# Changing an Antibody Fv Against an RnfH Family Protein

The target is an RnfH family protein from Pseudomonadota.

Target sequence: MGDALLLACCVMQSDYRLLHYDLDLVLPCTLESVLLALQSRGWIDSDQRYGYAVYGRRVKGADLLYPGDRLDCVLDLSSTPIERRRALALKRKNR

Starting heavy and light chains, each numbered sequentially: VH: QVQLQQSGAELARPGASVKLSCKATGYTLTSYNTQWVKQRPGQGMEWIGAIYPGEDYSRYTQKFKGKATLTADKSSSTAFMQLRSLASEDSAVYYCARDAGLASPVAFAYWGQGTTLTVSS VL: QAVVTQESALTTSPGETVTLTCRSSTGADIRKLAPNWVQEKPDHLFTGLIGGTSDRAPGVPARFSGSLIGDKAALTITGAQTEDEAIYFCALIYKGLWVFGGGTKLTVL

Computed backbone of the complex, before any changes:
């Protein structure tokens, strides 16, 4: 009888706010499954490029997440530094 | 169990405002998206927006920005949608809905019974 | 403006298998649009069936299944029953915003 276990998620929004979610999951499960759930709630934008990490370890769609993991979803660091600086400057200006 | 109990039918005049409610029973309101949907005969279903009260985070379809305002009162376990500047096209049945939780991608698992709004001169 | 397209009506018989489809106008990969299926029965009785292409909502009978067929999301009812006569809506999510299809009226004769 698999009881749900908590997966902590921290998801960067398009306005660069960080939102925190606790997800009850039957673990282990794939990153892809978690992302579908976040996407279905509008908590992650499937059109944005994100980096995914657990305790600083990069993870990909087929990788399993385990009880006690914390998933970090941050906007993809492969964006050019100029684009990242512009986004941060715009966020501060629109505060 | 899980229930979304919506407020009763509303009759309003053009230009007025109305506040529709959706009371959460059997779950913690702040832990889920509460979604709002408009249905008119012959016009199908329109998603208005959603609120996640745990992070005070709401989203709206462009059409409903300025028309609808989503709020929640955690102490009464009730989500609200205010519609302003009412016009005849706002006459519809309005639903609240909740996701399945448990990190499920089922976004419209539970539904309220609907609130009928009639706007007439 | 994204449009979600469904068959307007389908007819089946008790015991038959029927498949409803849902297509996005945008050409986006439908797997990334988190297809959801919702059933409307008379007197505004709405029930969520499927989300994320194939995940069944709690309490939904196993005869309801979700899949992909080419560029479309699909809802299959295996062994349709007379109580399955309803309107079925597909919903797809675009940049955090849901769009519903026009619904498919399923008649079970």
């Amino acid at each position: 009888m698999g009881d749900a276990l908590l997966l902590a998620c921290c998801v960067m929004q398009s306005d660069y706010r960080l939102l925190h979610y606790d997800l009850d999951l039957v673990l282990p499960c794939t990153l892809e499954s978690v992302l579908l759930a976040l996407q279905s709630r509008g908590w992650i934008d499937s059109d944005q490029r994100y980096g995914y990490a657990v305790y600083g370890r990069r993870v990909k769609g087929a990788d399993l997440l385990y009880p006690g993991d914390r998933l970090d979803c941050v906007l993809d660091l492969s964006s050019t530094p100029i684009e990242r600086r512009r986004a941060l400057a715009l966020k501060r200006k629109n505060r | 169990q899980v229930q979304l109990q919506q407020s009763g039918a509303e009759l309003a005049r053009p230009g007025a405002s109305v506040k529709l409610s959706c009371k959460a029973t059997g779950y913690t309101l702040t832990s889920y998206n509460t979604q709002w949907v408009k249905q008119r005969p012959g016009q199908g279903m329109e998603w208005i927006g959603a609120i996640y009260p745990g992070e005070d985070y709401s989203r709206y379809t462009q059409k409903f920005k300025g028309k609808a305002t989503l709020t929640a009162d955690k102490s009464s376990s009730t989500a609200f949608m205010q519609l302003r500047s009412l016009a005849s096209e706002d006459s519809a049945v309005y639903y609240c809905a909740r996701d399945a939780g448990l990190a499920s991608p089922v976004a419209f698992a539970y539904w309220g019974q609907g609130t009928t709004l009639t706007v007439s001169s | 403006q994204a449009v979600v397209t469904q068959e307007s009506a389908l007819t089946t018989s008790p015991g038959e298998t029927v498949t409803l489809t849902c297509r996005s106008s945008t050409g986006a990969d439908i797997r990334k649009l988190a297809p959801n299926w919702v059933q409307e029965k008379p007197d505004h009785l709405f029930t969520g069936l499927i989300g994320g292409t194939s995940d069944r909502a709690p309490g939904v009978p196993a005869r309801f299944s979700g899949s992909l067929i080419g560029d479309k999301a699909a809802l299959t009812i295996t062994g349709a029953q007379t109580e399955d006569e309803a309107i079925y809506f597909c919903a797809l999510i675009y940049k955090g915003l849901w769009v519903f299809g026009g619904g498919t009226k399923l008649t079970v004769l």

Every structure and every shift in binding described here is computed, not measured.

## Heavy Asn33 to Asp, Asp99 to Pro, Gly101 to Asp, Leu102 to Tyr

Problem: What do these four changes do to affinity?

Solution: They are predicted to lower it. In the starting design, our template, heavy Asn33 hydrogen-bonds to target Trp43 and the Arg41 backbone, while heavy Asp99 forms a salt bridge with that arginine. Proline cannot supply the charge, which may contribute, but the mutant has no reliable modelled pose. The template stays.

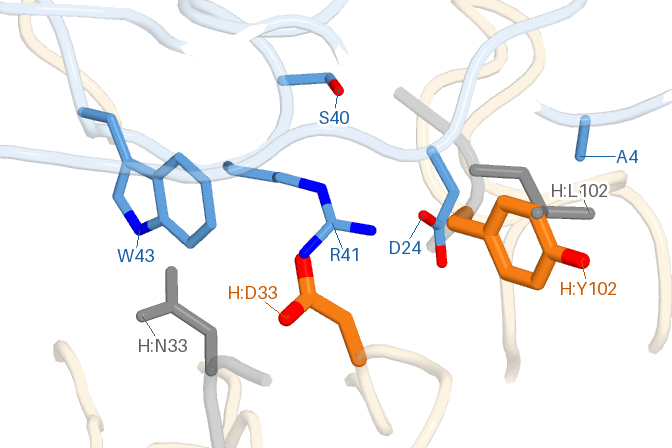
Heavy Leu102 to Tyr and Asn33 to Asp, old side chains gray and new orange, with target Ala4, Asp24, Arg41 and Trp43 in blue. Dashes in these pictures mark polar contacts in a single prediction; some don't hold up in repeat predictions, and the text doesn't count them.

## Heavy Glu55 to Gln, Ala103 to Gly

Problem: Is this pair worth making?

Solution: Probably, yes. A large gain in binding is predicted. In CDR-H3, heavy Ala103 rests against target Leu23 and Leu25; glycine instead makes a backbone-to-backbone hydrogen bond with Asp24, in a target strand. Heavy Tyr32 gains contact with that aspartate, and heavy Leu102 hydrogen-bonds to it and reaches target Val26. Removing a methyl group plausibly lets the loop settle against the strand.

In CDR-H2, heavy Glu55 contacts target Arg17 and Leu19, whereas glutamine, whose amide can donate hydrogen bonds, bonds to the backbone of target His20. Light Lys95 loses contact with target Asp45. Neither change can be credited separately, and both enter the template.

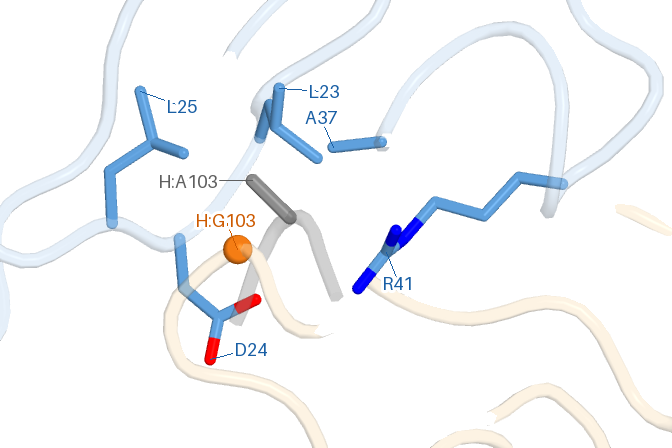
Heavy Ala103 to Gly, with target Leu23, Asp24 and Leu25.

## Heavy Asp99 to Phe, Gly101 to Asp, Leu102 to Arg; light Ile93 to Tyr

Problem: Does this mutant cost us anything in binding?

Solution: Yes, a great deal of predicted binding is lost. Phenylalanine cannot keep the salt bridge to target Arg41, and arginine brings charge where leucine meets the nonpolar target residues Ala4 and Val26. Either could hurt, though the new contacts are uncertain. We keep the template.

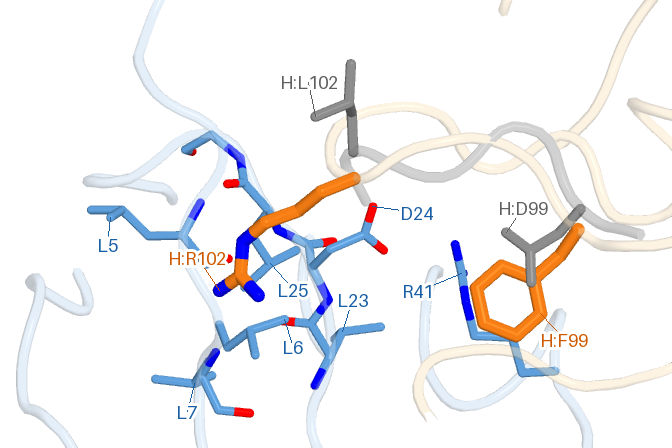
Heavy Leu102 to Arg and Asp99 to Phe, overlaid on the template's pose, with target Asp24, Val26 and Arg41.

## Heavy Tyr52 to Leu, Gly103 to Arg

Problem: A basic question: what happens to affinity with this pair?

Solution: Predicted affinity drops sharply. Heavy Tyr52 lies against target Tyr21 and Trp43 and hydrogen-bonds to the Asp22 backbone. Leucine has neither ring nor hydroxyl, and arginine may crowd the close approach to target Asp24. No dependable pose settles the matter, and both changes are dropped.

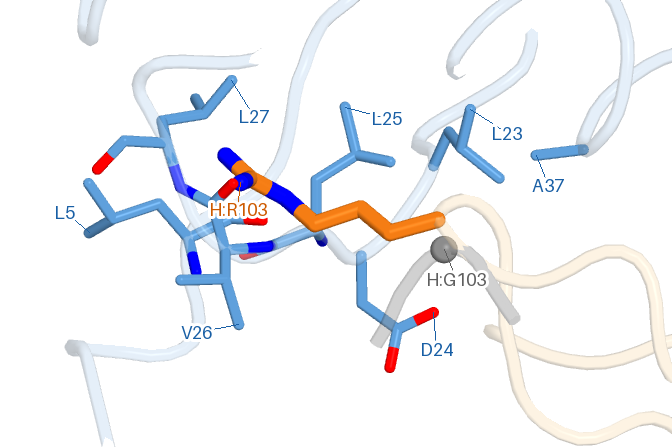
Heavy Gly103 to Arg, overlaid on the template's pose, with target Leu23, Asp24 and Leu25.

## Heavy Leu102 to Tyr, Ala107 to Asp; light Ala34 to Thr, Gly52 to Ala

Problem: If we adopt these changes, are they worth keeping?

Solution: No, computed binding declines steeply. Three of these positions only graze the target helix around Leu36 and Ser40. The fourth, heavy Leu102, fits against target Ala4 and Val26, where tyrosine may be too bulky. Without a trustworthy pose, we cannot apportion blame.

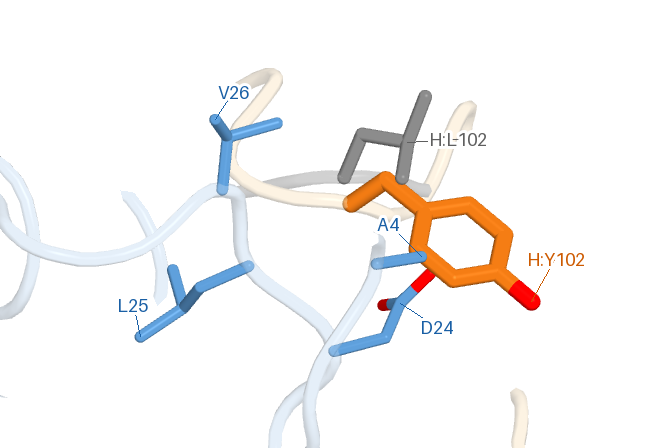
Heavy Leu102 to Tyr, overlaid on the template's pose, with target Ala4, Asp24 and Val26.

## Heavy Tyr52 to Met, Asp99 to Glu, Gly103 to Leu, Pro105 to Leu

Problem: How does this set alter recognition of the target?

Solution: Predicted recognition becomes far worse, and the mutant cannot be placed reliably. Glutamate preserves the charge facing target Arg41, but the binder gives up an aromatic ring, the glycine beside target Asp24 and the proline against target Leu36. Replacing both glycine and proline may reshape CDR-H3. The template stands.

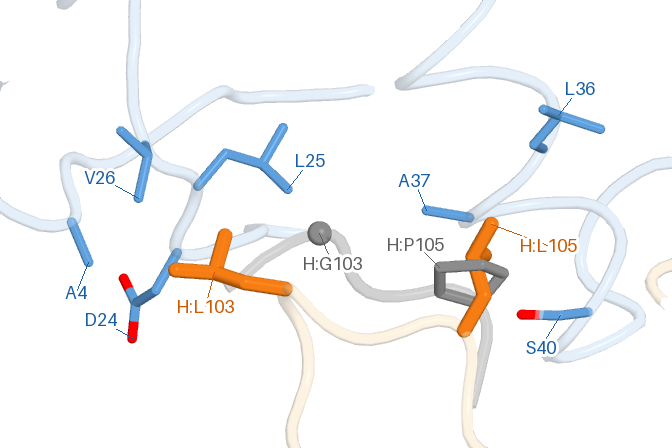
Heavy Gly103 to Leu and Pro105 to Leu, with target Asp24, Leu36 and Ser40.

## Heavy Tyr57 to Thr; light Ala34 to Val, Ile93 to Met, Lys95 to His

Problem: Tell me, what does this combination do to affinity?

Solution: It raises predicted affinity. Light Ala34 only brushes the target helix, whereas valine packs against its Gln39 and Ser40. At light 93, methionine trades isoleucine's contact with target Gln39 for Ser40 and Gly42. Light His95 hydrogen-bonds to target Asp47 in place of lysine's salt bridge, and heavy Thr57 keeps target Leu19 but gives up Tyr21.

Elsewhere, heavy Leu102 adds a backbone-to-backbone bond with target Asp24, while light Lys32 and Trp98 lose contacts with target Ser46 and Ser40, respectively. A snugger fit along helix and strand may outweigh the losses. All four changes join the template.

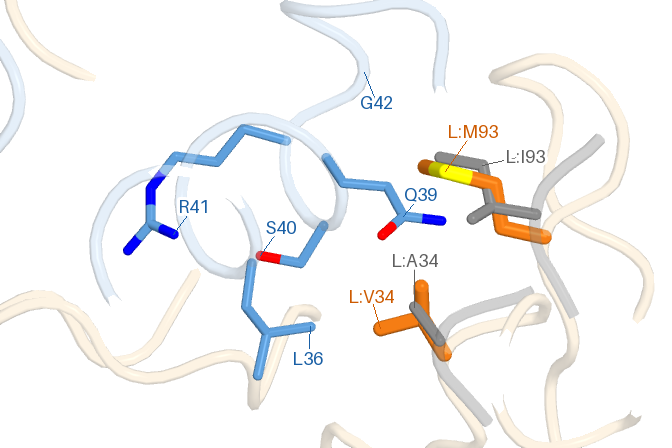
Light Ile93 to Met and Ala34 to Val, with target Gln39, Ser40 and Gly42.

## Heavy Tyr52 to Leu, Pro105 to Phe

Problem: Suppose we consider these two. Worth it?

Solution: Probably not; binding is predicted to fall a long way. Leucine again removes the ring beside target Tyr21 and Trp43, and phenylalanine may not fit where compact proline meets target Leu36. The mutant's pose is unresolved, and the template remains.

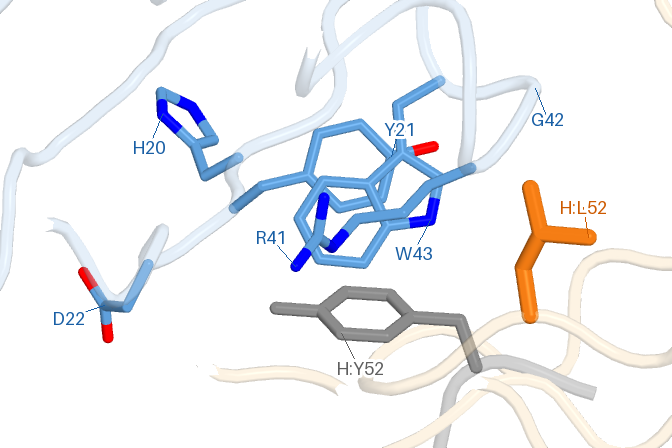
Heavy Tyr52 to Leu, with target Tyr21, Asp22 and Trp43.

## Heavy Leu102 to Trp, Gly103 to Met; light Lys32 to Trp, Val34 to His

Problem: Do these changes cost us any binding?

Solution: Yes, a large loss is expected, so none is kept. In the template, the heavy pair holds the backbone of target Asp24, and the light pair meets the target helix at Gln39 and Ser40. Every replacement is larger, suggesting crowding, although no credible pose shows it.

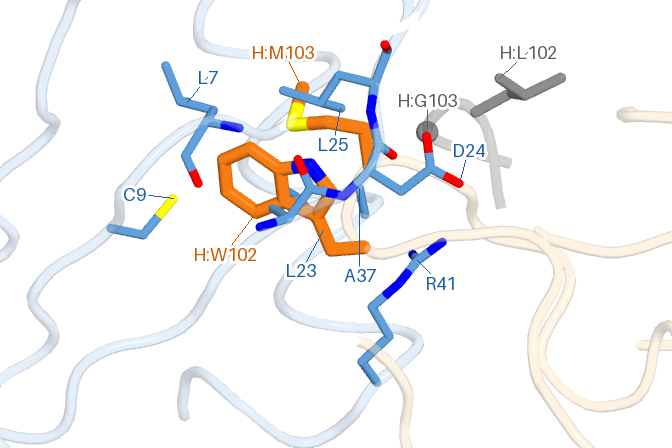
Heavy Leu102 to Trp and Gly103 to Met, overlaid on the template's pose, with target Leu23, Asp24 and Leu25.

## Heavy Thr57 to Phe, Gly103 to Ser; light Val34 to Ala, His95 to Lys

Problem: Forgive the simple question, but what does this set do to affinity?

Solution: It greatly reduces predicted affinity. The light changes restore starting residues, removing the valine against target Gln39 and Ser40 and the histidine bonded to target Asp47. Phenylalanine adds bulk near target Leu19, and serine may disturb the backbone bond to target Asp24. The new contacts are unknown; we keep the template.

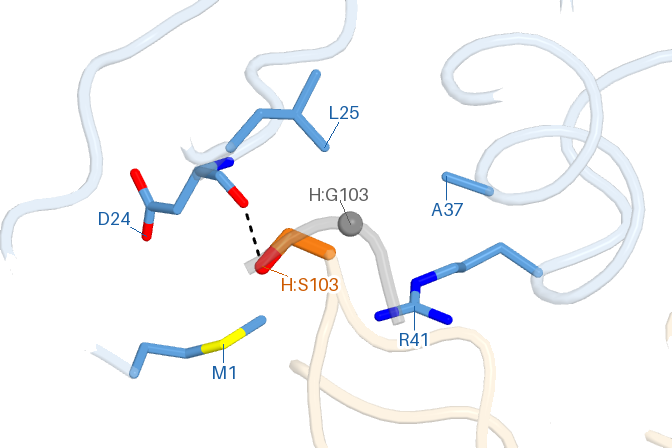
Heavy Gly103 to Ser, with target Asp24, Leu25 and Arg41.

## Heavy Tyr32 to Trp, Tyr52 to Asn, Gly101 to Ser, Ala107 to Tyr

Problem: Would these four be worth keeping for binding?

Solution: No, modelled binding declines severely. Heavy Tyr32 and Tyr52 hydrogen-bond to target Asp24 and Asp22, respectively, and their replacements may not reach the same partners. The other changes enlarge small residues that scarcely meet the target. With no firm pose, the cause stays open.

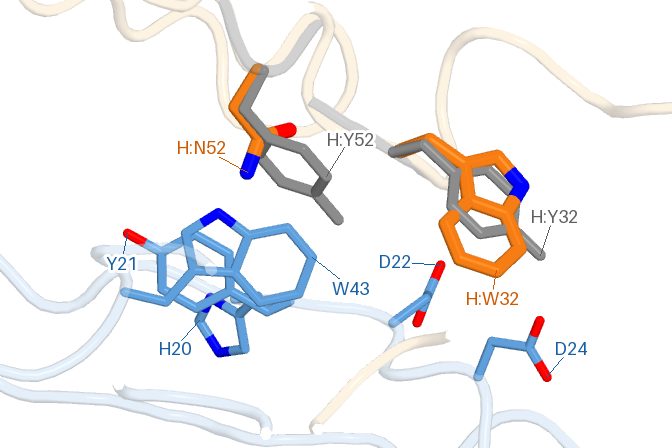
Heavy Tyr52 to Asn and Tyr32 to Trp, overlaid on the template's pose, with target Tyr21, Asp22, Asp24 and Trp43.

## Heavy Gly103 to Ser; light Met93 to Thr

Problem: How does this pair alter the way the binder recognises the target?

Solution: Predicted recognition worsens greatly, and the pose shifts. Heavy Ser103 touches target Leu25 instead of bonding to Asp24. Light Thr93 only skims the helix, losing methionine's packing with target Ser40 and Gly42.

Some contacts form elsewhere, but heavy Tyr32 lets go of target Asp24, and heavy Asn33 loses its bond to target Arg41. Even a small side chain at heavy 103 may displace the loop, though the light change could share responsibility. Neither is retained.

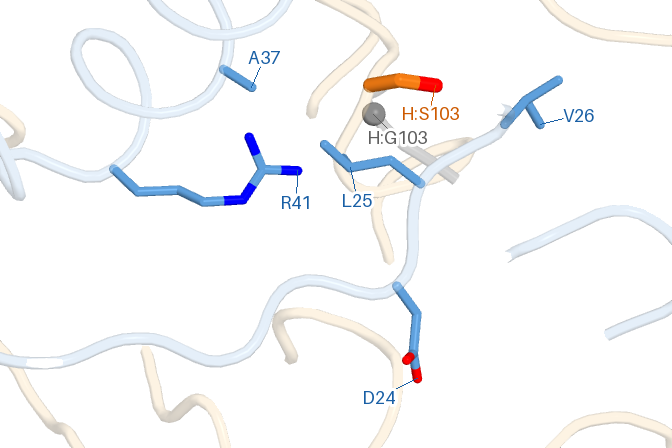
Heavy Gly103 to Ser, with target Asp24, Leu25 and Val26.

## Heavy Asn33 to Phe, Thr57 to Ala, Arg59 to Lys, Gly101 to Ala

Problem: What does this mutant do to affinity?

Solution: It lowers computed affinity drastically. Heavy Asn33 and Arg59 both hydrogen-bond to the backbone of target Arg41. Phenylalanine's side chain cannot, and lysine keeps arginine's charge without its geometry. Those bonds may be what is missed, but the pose is too uncertain to tell. The template holds.

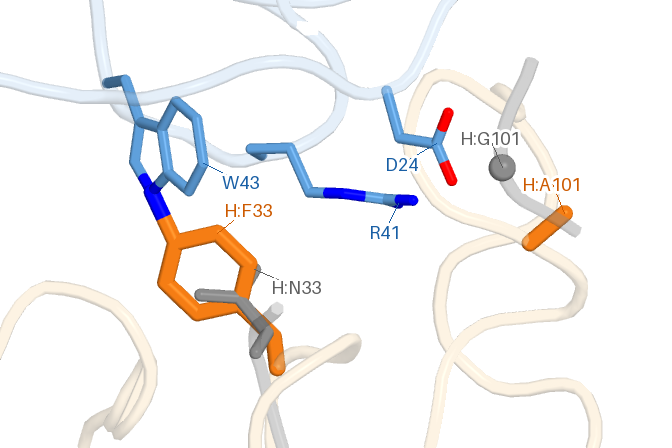
Heavy Asn33 to Phe and Gly101 to Ala, with target Asp24, Arg41 and Trp43.

## Heavy Tyr52 to Val, Leu102 to Val

Problem: Are two valines worth trying?

Solution: Probably not; a steep fall in binding is predicted. Heavy Val52 retains target Trp43 but loses Tyr21 and the bond to Asp22. Heavy Val102 still meets target Ala4 and Val26 and adds Met1, yet loses the backbone-to-backbone bond with Asp24. Heavy Gln55 and Thr57 also leave target Leu19. Gains elsewhere apparently cannot offset a looser hold on the strand, so the template stays.

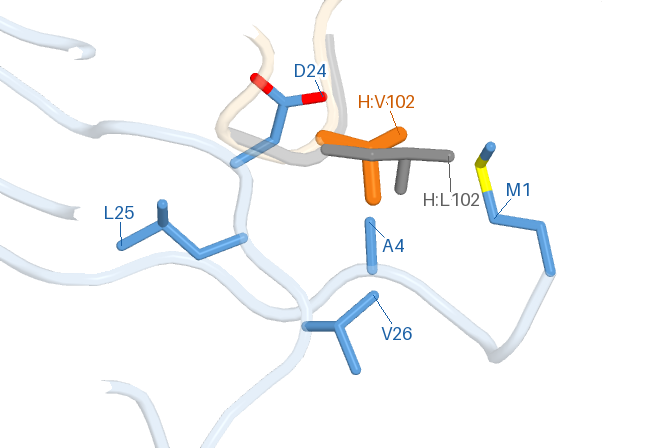
Heavy Leu102 to Val, with target Met1, Ala4, Asp24 and Val26.

## Heavy Leu102 to Val, Gly103 to Phe, Ser104 to Ala; light Val34 to Ala

Problem: Do we pay anything in binding for this set?

Solution: Yes, a large loss of binding is predicted. The heavy changes replace consecutive CDR-H3 residues whose backbones hydrogen-bond to the target: Leu102 and Gly103 to target Asp24, and Ser104 to target Arg41. Such bonds need a close approach, which a phenyl ring in place of glycine may block. Alanine at light 34 also offers less surface to target Gln39 and Ser40. No reliable pose confirms either idea, and we keep the template.

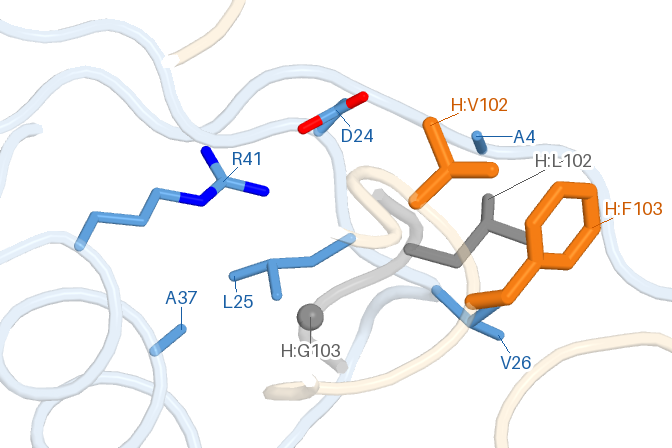
Heavy Leu102 to Val and Gly103 to Phe, with target Ala4, Asp24, Val26 and Arg41.

## Heavy Tyr32 to Asp, Tyr52 to Phe, Asp99 to Asn, Leu102 to Ile

Problem: Put simply, what do these changes do to affinity?

Solution: They are predicted to reduce it. The salt bridge to target Arg41 moves from heavy position 99 to Asp32, which gives up tyrosine's hold on target Asp24. Heavy Phe52 keeps target Trp43 but loses Tyr21 and Asp22, and heavy Ile102 packs against target Ala4 and Leu25 without bonding to Asp24. Heavy Asn33 also loses its contacts. Relocating the charge seems not to compensate for the missing hydrogen bonds, and the mutant is set aside.

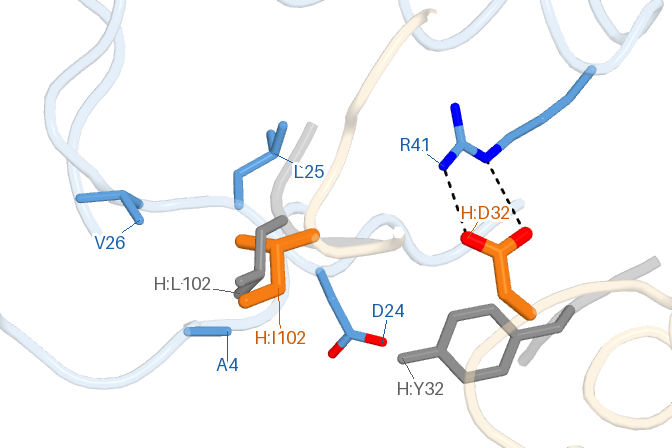
Heavy Leu102 to Ile and Tyr32 to Asp, with target Ala4, Asp24, Leu25 and Arg41.

## What the predictions favor

The best design carries heavy Glu55 to Gln, Tyr57 to Thr and Ala103 to Gly, with light Ala34 to Val, Ile93 to Met and Lys95 to His. It is predicted to bind far better than the start, and its interface is modelled with confidence.

Final sequence: VH: QVQLQQSGAELARPGASVKLSCKATGYTLTSYNTQWVKQRPGQGMEWIGAIYPGQDTSRYTQKFKGKATLTADKSSSTAFMQLRSLASEDSAVYYCARDAGLGSPVAFAYWGQGTTLTVSS VL: QAVVTQESALTTSPGETVTLTCRSSTGADIRKLVPNWVQEKPDHLFTGLIGGTSDRAPGVPARFSGSLIGDKAALTITGAQTEDEAIYFCALMYHGLWVFGGGTKLTVL

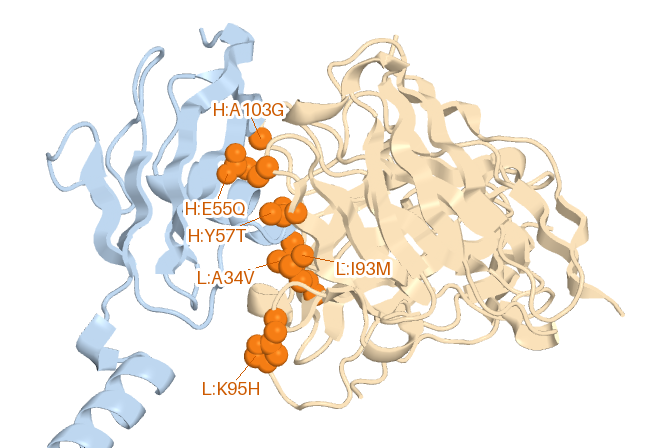
The final complex, target pale blue and binder pale orange, with side chains that differ from the start as orange spheres.

No change is tested alone, so each preference is an inference. The predictions favor a CDR-H3 that pairs its backbone with target Asp24, using glycine at heavy 103 and leucine at heavy 102 against target Ala4 and Val26. They favor tyrosines at heavy 32 and 52, which combine packing with hydrogen bonds to the strand. Target Arg41 appears best served by an acid at heavy 99 and the hydrogen-bond donors heavy Asn33 and Arg59. Along the helix, moderate nonpolar residues fit: heavy Pro105, light Val34 and light Met93.

The predictions argue against any side chain at heavy 103, aromatic or charged residues at heavy 102, replacing heavy Tyr52, and trading the strand's hydrogen bonds for packing alone.